# Fitting an antibody Fv to a Mut7-C RNAse domain protein

The starting design is an antibody Fv that sits across helices, strands and loops of a Mut7-C RNAse domain-containing protein from Pseudomonadota.

Target: MKLLCDEMLKGLARWLRTSGYDVAMEPDGRPDRQLVARALAEGRVLLTRDRFLLQIRDAMRVTVLLEGNGVESCAREITRKLDIDWLLNPFTRCSLCNSPLIEAEPSPQWPPDIRKAYRCPCCNKFYWQGGHVERMRQKLECWQTEFR

Starting design: VH: QVQLQQSDAELVKPGASVKISCKASGYTALLNQLHWVKQKPEQGLEWIGYINLDRGRTKYNEKFKGKATLTADKSSSTAYMQLNSLTSEDSAVYFCKMGGPLYWGQGTTLTVSS VL: DIVMTQSQKFMSTSLGNRVSVTCKASQNIGGEVAWFQQKPGQSPKTLIYSADLRHSGVPDRFTGSGSGTDFTLTINNVQSEDLAEYFCQQYYDYPSTFGGGTKLEIK

Predicted starting complex, target first:
């Protein structure tokens, strides 16, 4: 399953990418008709809180309207509406760029106890095991248990 | 347009099993959950469960666990509901539905009679 | 389980009138409510989803309103073809549950 989010859902999109989903994003100000057209053309499920988007022809075929006011409530909704697997392939995709992560070459700039890291080939953000990743993994496990 | 075509009405004896089908056409990547609903005259509507047509994941109303078994054939976009150990309480119209609240099948009437 | 209550089982009205069908949820469900029309011998047809969004092909005389626990389907300018039973459904949590229905009769 491939997804498309508008800018209002940036936080949710980052969590979905962290789970391993391919989630495209469109910049704010893009016409709603273009969002729907992209979703149809690329076989993506369009996620939105914009109720008026559903008035566009063919939008109903690809669009899930989210009622929630925050990332956690939206995570609940999408889990139930689309069977989201928050543990699909966690930490294999850049949350910022949507690019698959690649293994990084060792660097003197790494913290002394880091032996393996991954990076986004698009934005060069590094990912390694640590307190932040553990907290994110615990969140994904919580959502998997509570919302499925 | 999403369309849901269900199998024909069934007349069966108590204690038997029956398998009802629902074929989805116009299916898109969004429309991956196919739900089943029971309607008895004067008793309203009850949600039975759903099946994910792509992944086969199921979820059941606890009331129908052991009574209903949901399966699907992804290649034909067809969902199946098997009802076991039939009694007169299982006589109803059974609907499939898809696209969240949006699309309903035409219904399959099941009559359990001795 | 979330209980959806339609307090009026029957309603009578005349052509051209305005009627309101109500549905109350046993807890806050935001706007995750749909309304269906079912004519005798037919499958349900979706009128409203997300509490107030009209499904494709539904006349604009059908409107939905409400949020939280109290929801209303309003039929303006009632027509003879509106003789049907009307149900609400919540899809906020599993098991999904339906209201008991409201039968609209036209004098």
């Amino acid at each position: 399953m491939k997804l498309l989010c508008d800018e209002m859902l940036k936080g949710l999109a980052r969590w979905l990418r962290t789970s391993g989903y391919d989630v495209a994003m469109e910049p704010d100000g893009r016409p709603d008709r273009q969002l729907v057209a992209r979703a149809l053309a690329e076989g993506r499920v369009l996620l939105t809180r914009d109720r008026f988007l559903l008035q566009i022809r063919d939008a109903m075929r690809v669009t899930v309207l989210l009622e929630g006011n925050g990332v956690e409530s939206c995570a609940r909704e999408i889990t139930r509406k689309l069977d989201i697997d928050w543990l699909l392939n966690p930490f294999t995709r850049c949350s910022l760029c949507n690019s698959p992560l690649i293994e990084a070459e060792p660097s003197p700039q790494w913290p002394p106890d880091i032996r393996k890291a991954y990076r986004c080939p698009c934005c060069n953000k590094f990912y390694w095991q640590g307190g932040h990743v553990e907290r994110m993994r615990q969140k994904l496990e919580c959502w998997q248990t509570e919302f499925r | 347009q999403v369309q849901l075509q269900q199998s024909d009405a069934e007349l069966v004896k108590p204690g038997a099993s029956v398998k009802i089908s629902c074929k989805a056409s116009g299916y898109t990547a969004l429309l991956n959950q196919l739900h089943w609903v029971k309607q008895k005259p004067e008793q309203g509507l009850e949600w039975i469960g759903y099946i994910n047509l792509d992944r086969g994941r199921t979820k059941y109303n606890e009331k129908f666990k052991g009574k209903a078994t949901l399966t699907a054939d992804k290649s034909s976009s067809t969902a199946y509901m098997q009802l076991n150990s039939l009694t007169s309480e299982d006589s109803a119209v059974y609907f499939c539905k898809m696209g969240g609240p949006l699309y309903w099948g035409q219904g399959t009437t099941l009559t359990v009679s001795s | 389980d979330i209980v959806m209550t339609q307090s009026q089982k029957f309603m009578s009205t005349s052509l051209g009138n305005r009627v309101s069908v109500t549905c109350k949820a046993s807890q806050n469900i935001g706007g995750e409510v749909a309304w269906f029309q079912q004519k005798p011998g037919q499958s349900p047809k979706t009128l409203i989803y997300s509490a107030d969004l009209r499904h494709s092909g539904v006349p604009d005389r059908f409107t939905g309103s409400g949020s939280g626990t109290d929801f209303t389907l309003t039929i303006n300018n009632v027509q003879s073809e509106d003789l049907a039973e009307y149900f609400c459904q919540q899809y906020y949590d599993y098991p999904s549950t339906f209201g008991g229905g409201t039968k609209l009769e036209i004098k």

Binder residues are marked VH or VL, all others belong to the target, and numbering is sequential along each chain. VH Leu30 and VL Tyr49 rest on largely hydrophobic surfaces, the second VH loop gathers around Asp83, and acidic VL side chains pair with Arg51, Arg76, Arg80 and Lys81.

All structures and outcomes here are computed predictions, judged at the interface rather than measured. Each trial modifies the baseline, the best design so far.

## The Arg61 patch and the charged VL face

How do VH Thr28Tyr, VH Gln33Val and VL Ser50Gln affect recognition? The original residues hydrogen-bond to the Arg61 backbone, the Arg80 backbone and Glu67, respectively. Predicted recognition suffers badly. The variant cannot be placed reliably, so disruption of those bonds is only a possible explanation.

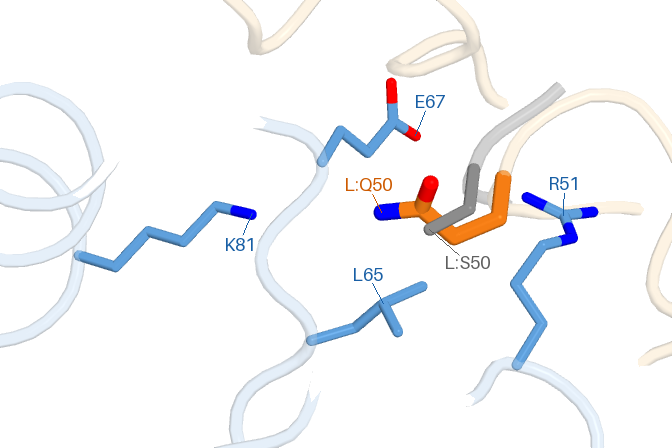
VL Ser50Gln is shown near Arg51, Leu65 and Glu67, with the old side chain gray, the new one orange and target residues blue. The close-ups each come from a single predicted structure, whose polar contacts are dashed; a bond that most other predictions lack is treated as absent in the text.

Is affinity gained or lost with VH Thr28Asp, VL Tyr49Phe and VL Tyr92Phe? The threonine touches Arg61, VL Tyr49 covers Leu54 and Met60, and VL Tyr92 meets Arg76 and Arg80. Predicted affinity drops sharply. Both aromatic rings survive, but without a trustworthy pose the cause stays open.

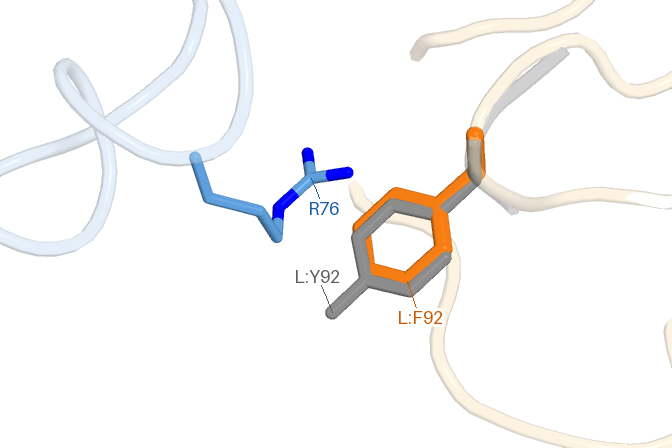
VL Tyr92Phe appears beside Arg76, overlaid on the baseline pose.

How does a variant with VH Leu30Met, VH Asn32Val and VH Arg55Met compare with the baseline? The leucine nestles against Val45, Arg61, Val62 and Thr63, while the other two only graze the target. It probably underperforms. VH Met30 keeps those contacts and adds Val64, the other replacements contribute little, and VL Glu32 loses its salt bridge to Arg76. That distant loss may outweigh the extra packing.

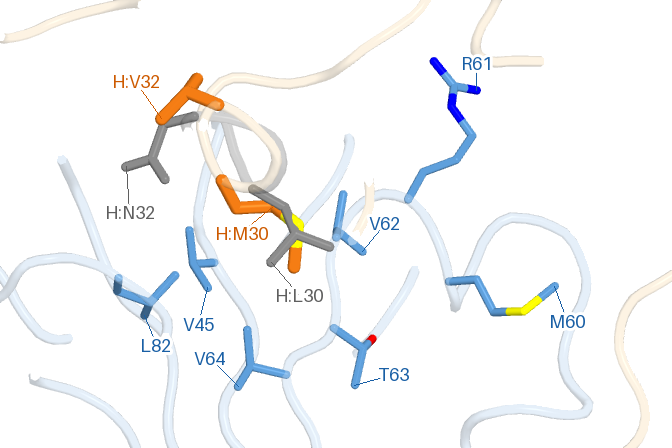
VH Leu30Met and VH Asn32Val are shown with Val45, Arg61, Val62 and Val64.

Do VL Glu32Tyr, VL Tyr49Arg and VL Tyr94Ile make binding stronger, weaker or no different? The glutamate pairs with Arg76 and Lys81, VL Tyr49 lies on Leu54 and Met60, and VL Tyr94 holds Arg80. Much weaker, by prediction. No dependable pose emerges, though removing an acid and adding an arginine plausibly suits this basic surface poorly.

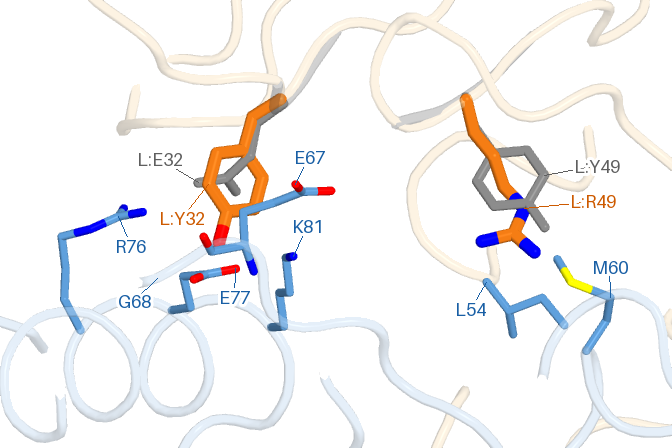
VL Glu32Tyr and VL Tyr49Arg are overlaid on the baseline pose near Leu54, Met60, Arg76 and Lys81.

## Around Asp83

Do VH Leu30Trp, VH Tyr50Leu and VH Arg55Tyr undermine what the baseline does well? VH Leu30 occupies the Val45 patch, VH Tyr50 hydrogen-bonds to Asp83, and VH Arg55 skims the Asp83 loop. Yes, severely, in the model. The tryptophan reaches Met1 and Leu82 but leaves Thr63, VH Leu50 makes no lasting contact, and VH Thr28 lets go of Arg61. Excess bulk and a lost bond to Asp83 could both contribute.

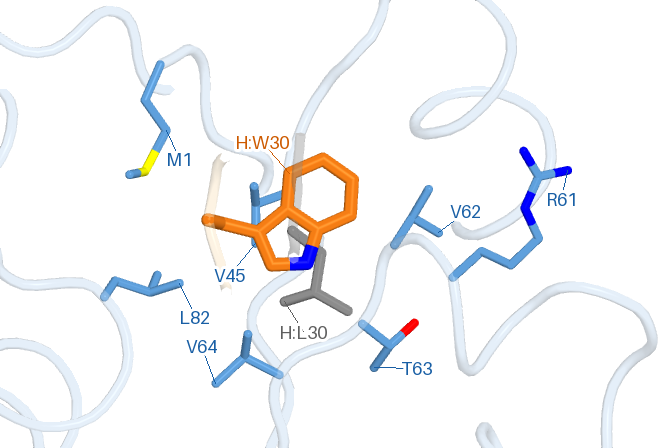
VH Leu30Trp is shown among Met1, Val45, Arg61, Val62 and Leu82.

What happens to recognition with VH Tyr50Leu, VL Glu32Met and VL Ser50Asn? The tyrosine bonds to Asp83, the glutamate to Arg76 and Lys81, and the serine to Glu67. Modelled recognition deteriorates greatly. The new contacts are uncertain, but disturbing polar links on both chains may be too much at once.

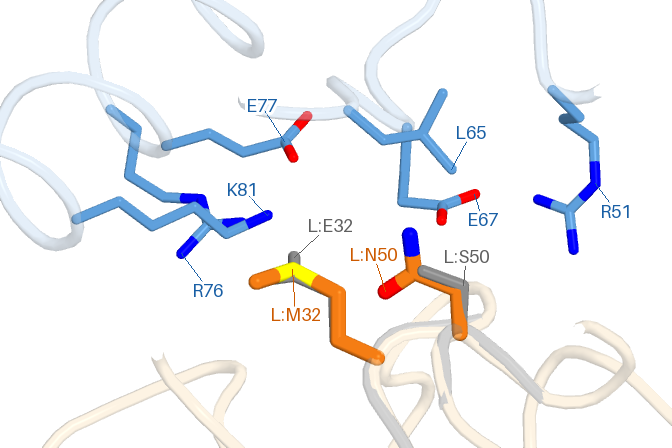
VL Glu32Met and VL Ser50Asn are superimposed on the baseline pose near Glu67, Arg76 and Lys81.

Does affinity rise or fall with VH Arg57Tyr, VH Gly100Leu and VL Tyr91Asp? The arginine forms a salt bridge with Asp83 but crowds the similarly charged Arg148, the glycine has no stable contact, and the tyrosine leans on Lys81. Predicted affinity rises greatly, and this variant becomes the baseline.

VH Tyr57 now rests against Asp83, VH Leu100 reaches Val64 and Lys81, and VL Asp91 just brushes Arg80. New hydrophobic packing and less repulsion at VH position 57 may outweigh the loss of VL bonds to Arg76 and Glu67, although no substitution can be credited alone.

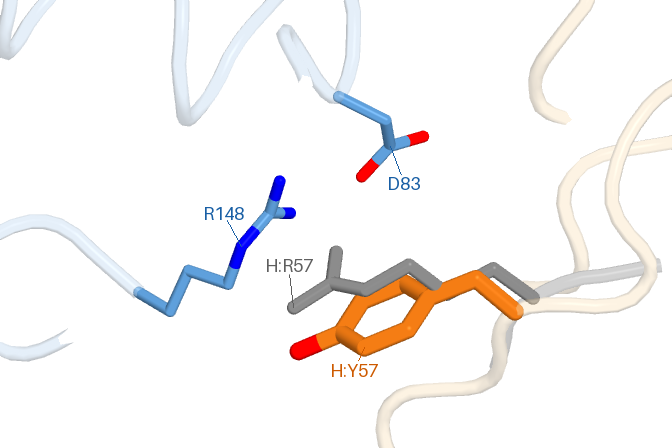
VH Arg57Tyr is shown with Asp83 and Arg148.

How do VH Gln33His, VH Tyr57Ser and VL Tyr94Glu fare against this baseline? Here the glutamine hydrogen-bonds to Asp83 and the backbones of Arg80 and Lys81, while the tyrosines cover Asp83 and Arg80, respectively. The variant probably falls far short. Its placement is unreliable, but histidine may fail to reproduce glutamine's bonds, and both tyrosine rings are gone.

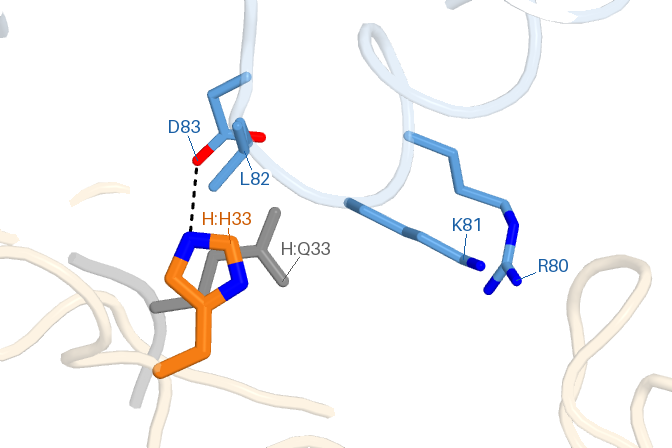
VH Gln33His appears beside Arg80, Lys81, Leu82 and Asp83.

Is the binder stronger, weaker or unchanged with VH Arg55Phe, VH Lys59Leu and VL Gly30Arg? VH Arg55 now bonds to the Asp83 backbone and pairs with Asp85; the lysine and glycine hardly reach Arg148 and Glu67. It is predicted to be far weaker. Neither new VH side chain holds a contact, VL Arg30 only skims the surface, and VH Gln33 loses its bond to Lys81. The missing polar links may matter because little replaces them.

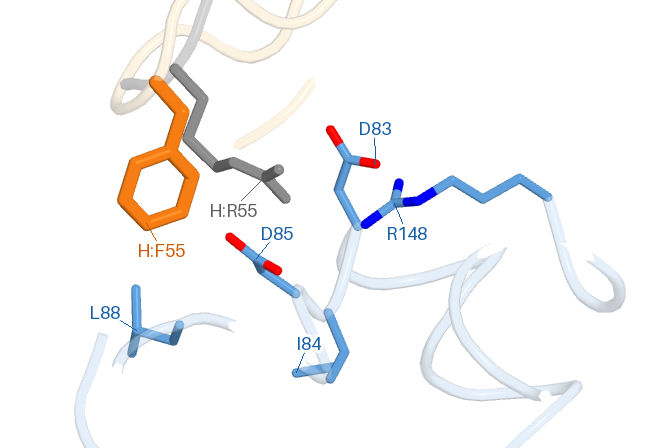
VH Arg55Phe is shown with Asp83, Asp85, Leu88 and Arg148.

## From Leu54 to Glu77

Do VH Asn32Arg, VH Arg55Thr and VL Leu53Ile erode the baseline's strengths? The asparagine grazes Met1, Lys81 and Leu82, the arginine holds Asp83 and Asp85, and the leucine touches Leu54. No, the variant roughly keeps pace in the model, though it is not carried forward. VH Thr55 loses contact, but VH Arg32 meets Met1 and VL Ile53 spans Arg51, Leu54 and Leu65. These gains, with a new backbone bond from VH Ala29 to Arg61, may compensate.

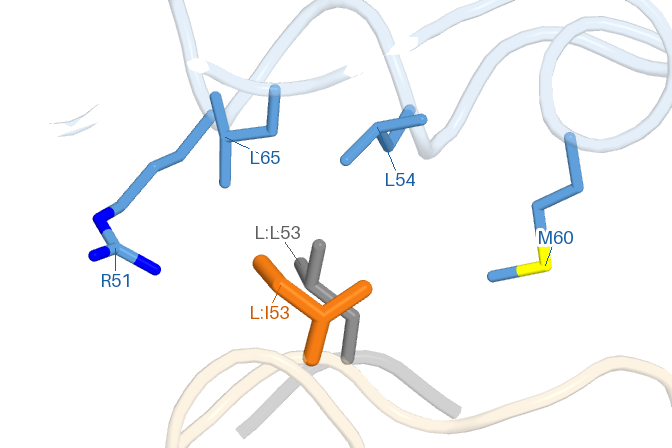
VL Leu53Ile is shown among Arg51, Leu54, Met60 and Leu65.

What do VL Gly31Arg, VL Glu32Asn and VL Tyr94Phe mean for recognition? The glycine's backbone bonds to Glu67, the tyrosine lies against Arg80, and the glutamate, now without its salt bridges, sits near Glu77. Predicted recognition improves, and all three substitutions join the baseline.

VL Arg31 lies along Glu67, albeit close to positive Arg51, VL Asn32 touches only lightly, and VL Phe94 keeps the Arg80 contact. VL Asp93 also gains a salt bridge to Arg76. Removing an unpaired acid from beside Glu77 plausibly helps.

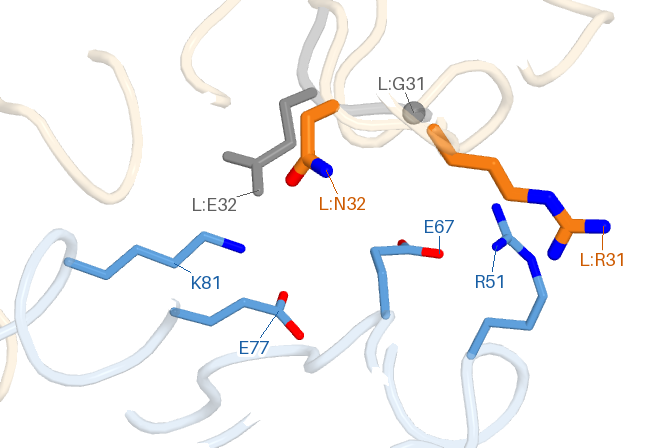
VL Glu32Asn and VL Gly31Arg are shown with Arg51, Glu67, Glu77 and Lys81.

## The Val45 patch and the Arg148 edge

Do VH Leu30Asn, VL Arg31Gly and VL Tyr92Leu add affinity or cost it? The leucine covers Val45, Arg61 and Val62, the arginine meets Glu67, and the tyrosine rests on Arg76. Computed affinity falls. VH Asn30 touches Met1 and Val45 instead, VL Gly31 scarcely reaches Glu67, and VL Leu92 trades Arg76 for a backbone bond to Arg80. Thinner packing at these sites is a likely cause.

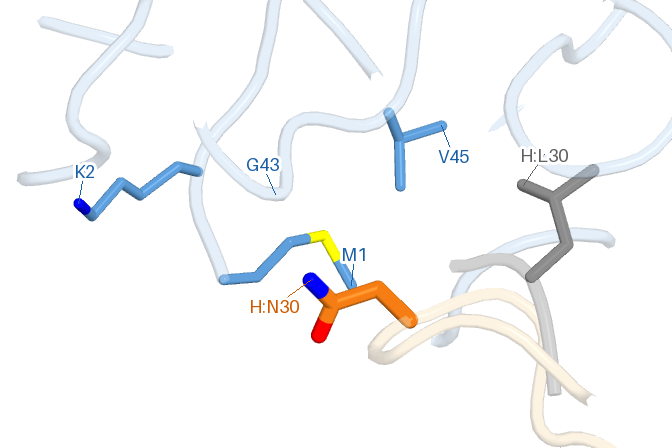
VH Leu30Asn appears near Met1 and Val45, with the baseline overlaid on the variant's pose.

How do VH Tyr57Lys, VH Leu100Gln and VL Gly30Ile measure up? The tyrosine spans Asp83 and Arg148, the leucine contacts Val64 and Lys81, and the glycine has no regular partner. The variant probably trails the baseline. VH Lys57 pairs with Asp83 but brings positive charge beside Arg148, VH Gln100 bonds to the Met60 and Thr63 backbones, and VL Ile30 meets Glu67. The new contacts apparently fail to repay the repulsion and lost leucine packing.

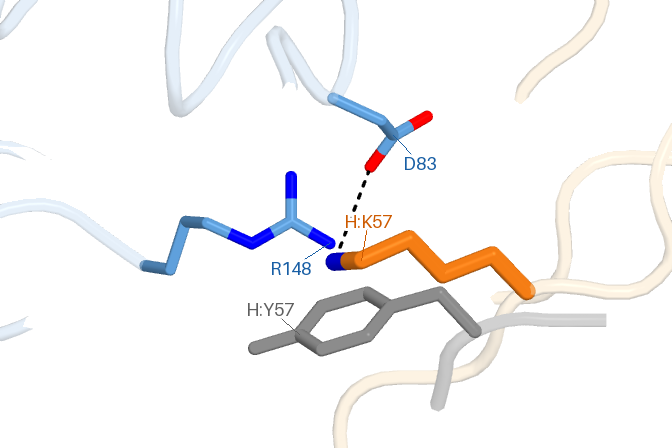
VH Tyr57Lys is shown beside Asp83 and Arg148.

Would VH Tyr57Glu, VH Lys59Tyr and VL Tyr49Met strengthen binding, weaken it or leave it alone? VH Tyr57 touches Asp83 and Arg148, the lysine bonds to the Arg148 backbone, and VL Tyr49 covers Leu54 and Met60. The prediction is a weaker binder. VH Glu57 puts negative charge beside Asp83, VH Tyr59 merely brushes Arg148, and VL Met49 retains only Met60. Any of these could explain the decline.

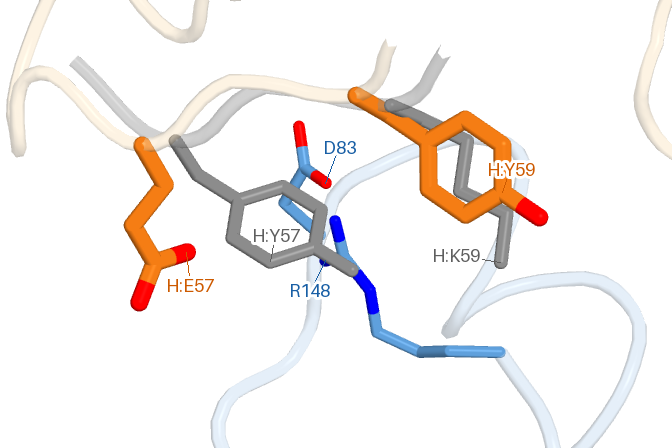
VH Tyr57Glu and VH Lys59Tyr appear with Asp83 and Arg148.

Do VH Leu30Pro, VH Arg55Ile and VL Asn32Glu undercut the baseline? The leucine sits on Val45, Arg61 and Val62, the arginine bonds to the Asp83 backbone, and the asparagine grazes Glu67, Glu77 and Lys81. Yes, they are predicted to. VH Pro30 leaves Arg61 and Val62, and VH Ile55 loses the backbone bond. VL Glu32 forms salt bridges with Arg80 and Lys81, but it neighbours Glu77, and VL Asp93 loses its own bridge to Arg80, so the acid may bring little net benefit.

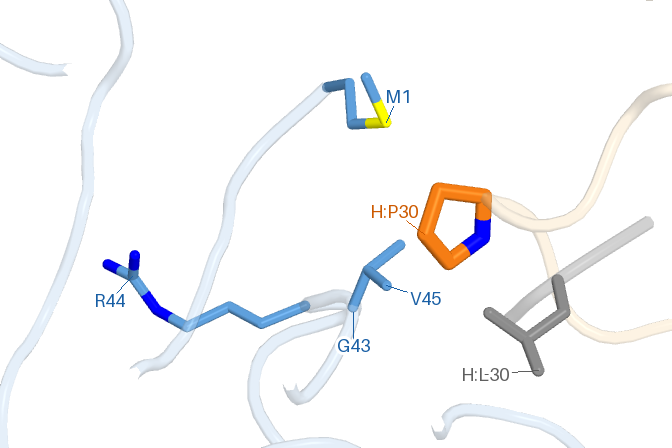
VH Leu30Pro appears near Met1 and Val45, with the baseline superimposed on the variant's pose.

## The whole interface

The best design carries VH Arg57Tyr, VH Gly100Leu, VL Gly31Arg, VL Glu32Asn, VL Tyr91Asp and VL Tyr94Phe. Its interface is confidently modelled, and it is predicted to bind far better than the starting design.

Final design: VH: QVQLQQSDAELVKPGASVKISCKASGYTALLNQLHWVKQKPEQGLEWIGYINLDRGYTKYNEKFKGKATLTADKSSSTAYMQLNSLTSEDSAVYFCKMGLPLYWGQGTTLTVSS VL: DIVMTQSQKFMSTSLGNRVSVTCKASQNIGRNVAWFQQKPGQSPKTLIYSADLRHSGVPDRFTGSGSGTDFTLTINNVQSEDLAEYFCQQDYDFPSTFGGGTKLEIK

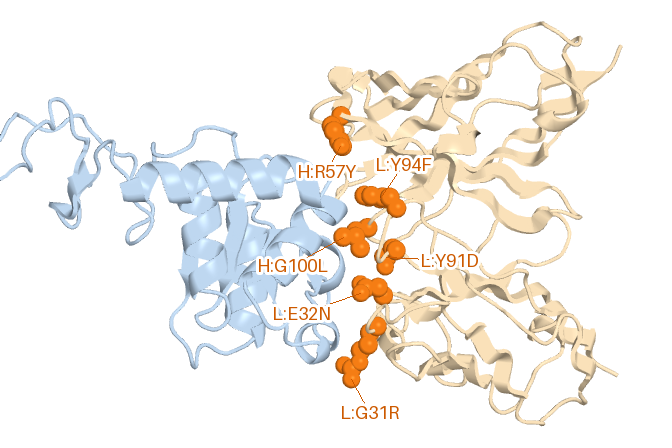
The final complex shows the target in pale blue and the binder in pale orange, with side chains that differ from the start as orange spheres.

Because substitutions come in groups, preferences at single positions are inferences. The predictions favor leucine at VH positions 30 and 100, against Val45, Val62 and Val64. They also favor aromatic rings at VL positions 49, 92 and 94, against Leu54, Met60, Arg76 and Arg80.

Around Asp83, they favor hydrogen bonds from VH Gln33, VH Tyr50, VH Asn52 and VH Arg55, though contacts elsewhere may offset losing the arginine. VH position 57 lies between opposite charges, where neutral tyrosine appears to suit best. Acids fit at VL positions 52 and 93, facing target arginines, while neutral asparagine is favored at VL position 32, near Glu77.

The predictions argue against charging VH position 57, replacing either leucine with a polar residue, or stripping away Asp83's partners. They also counsel caution with any salt bridge that places its side chain beside a like charge.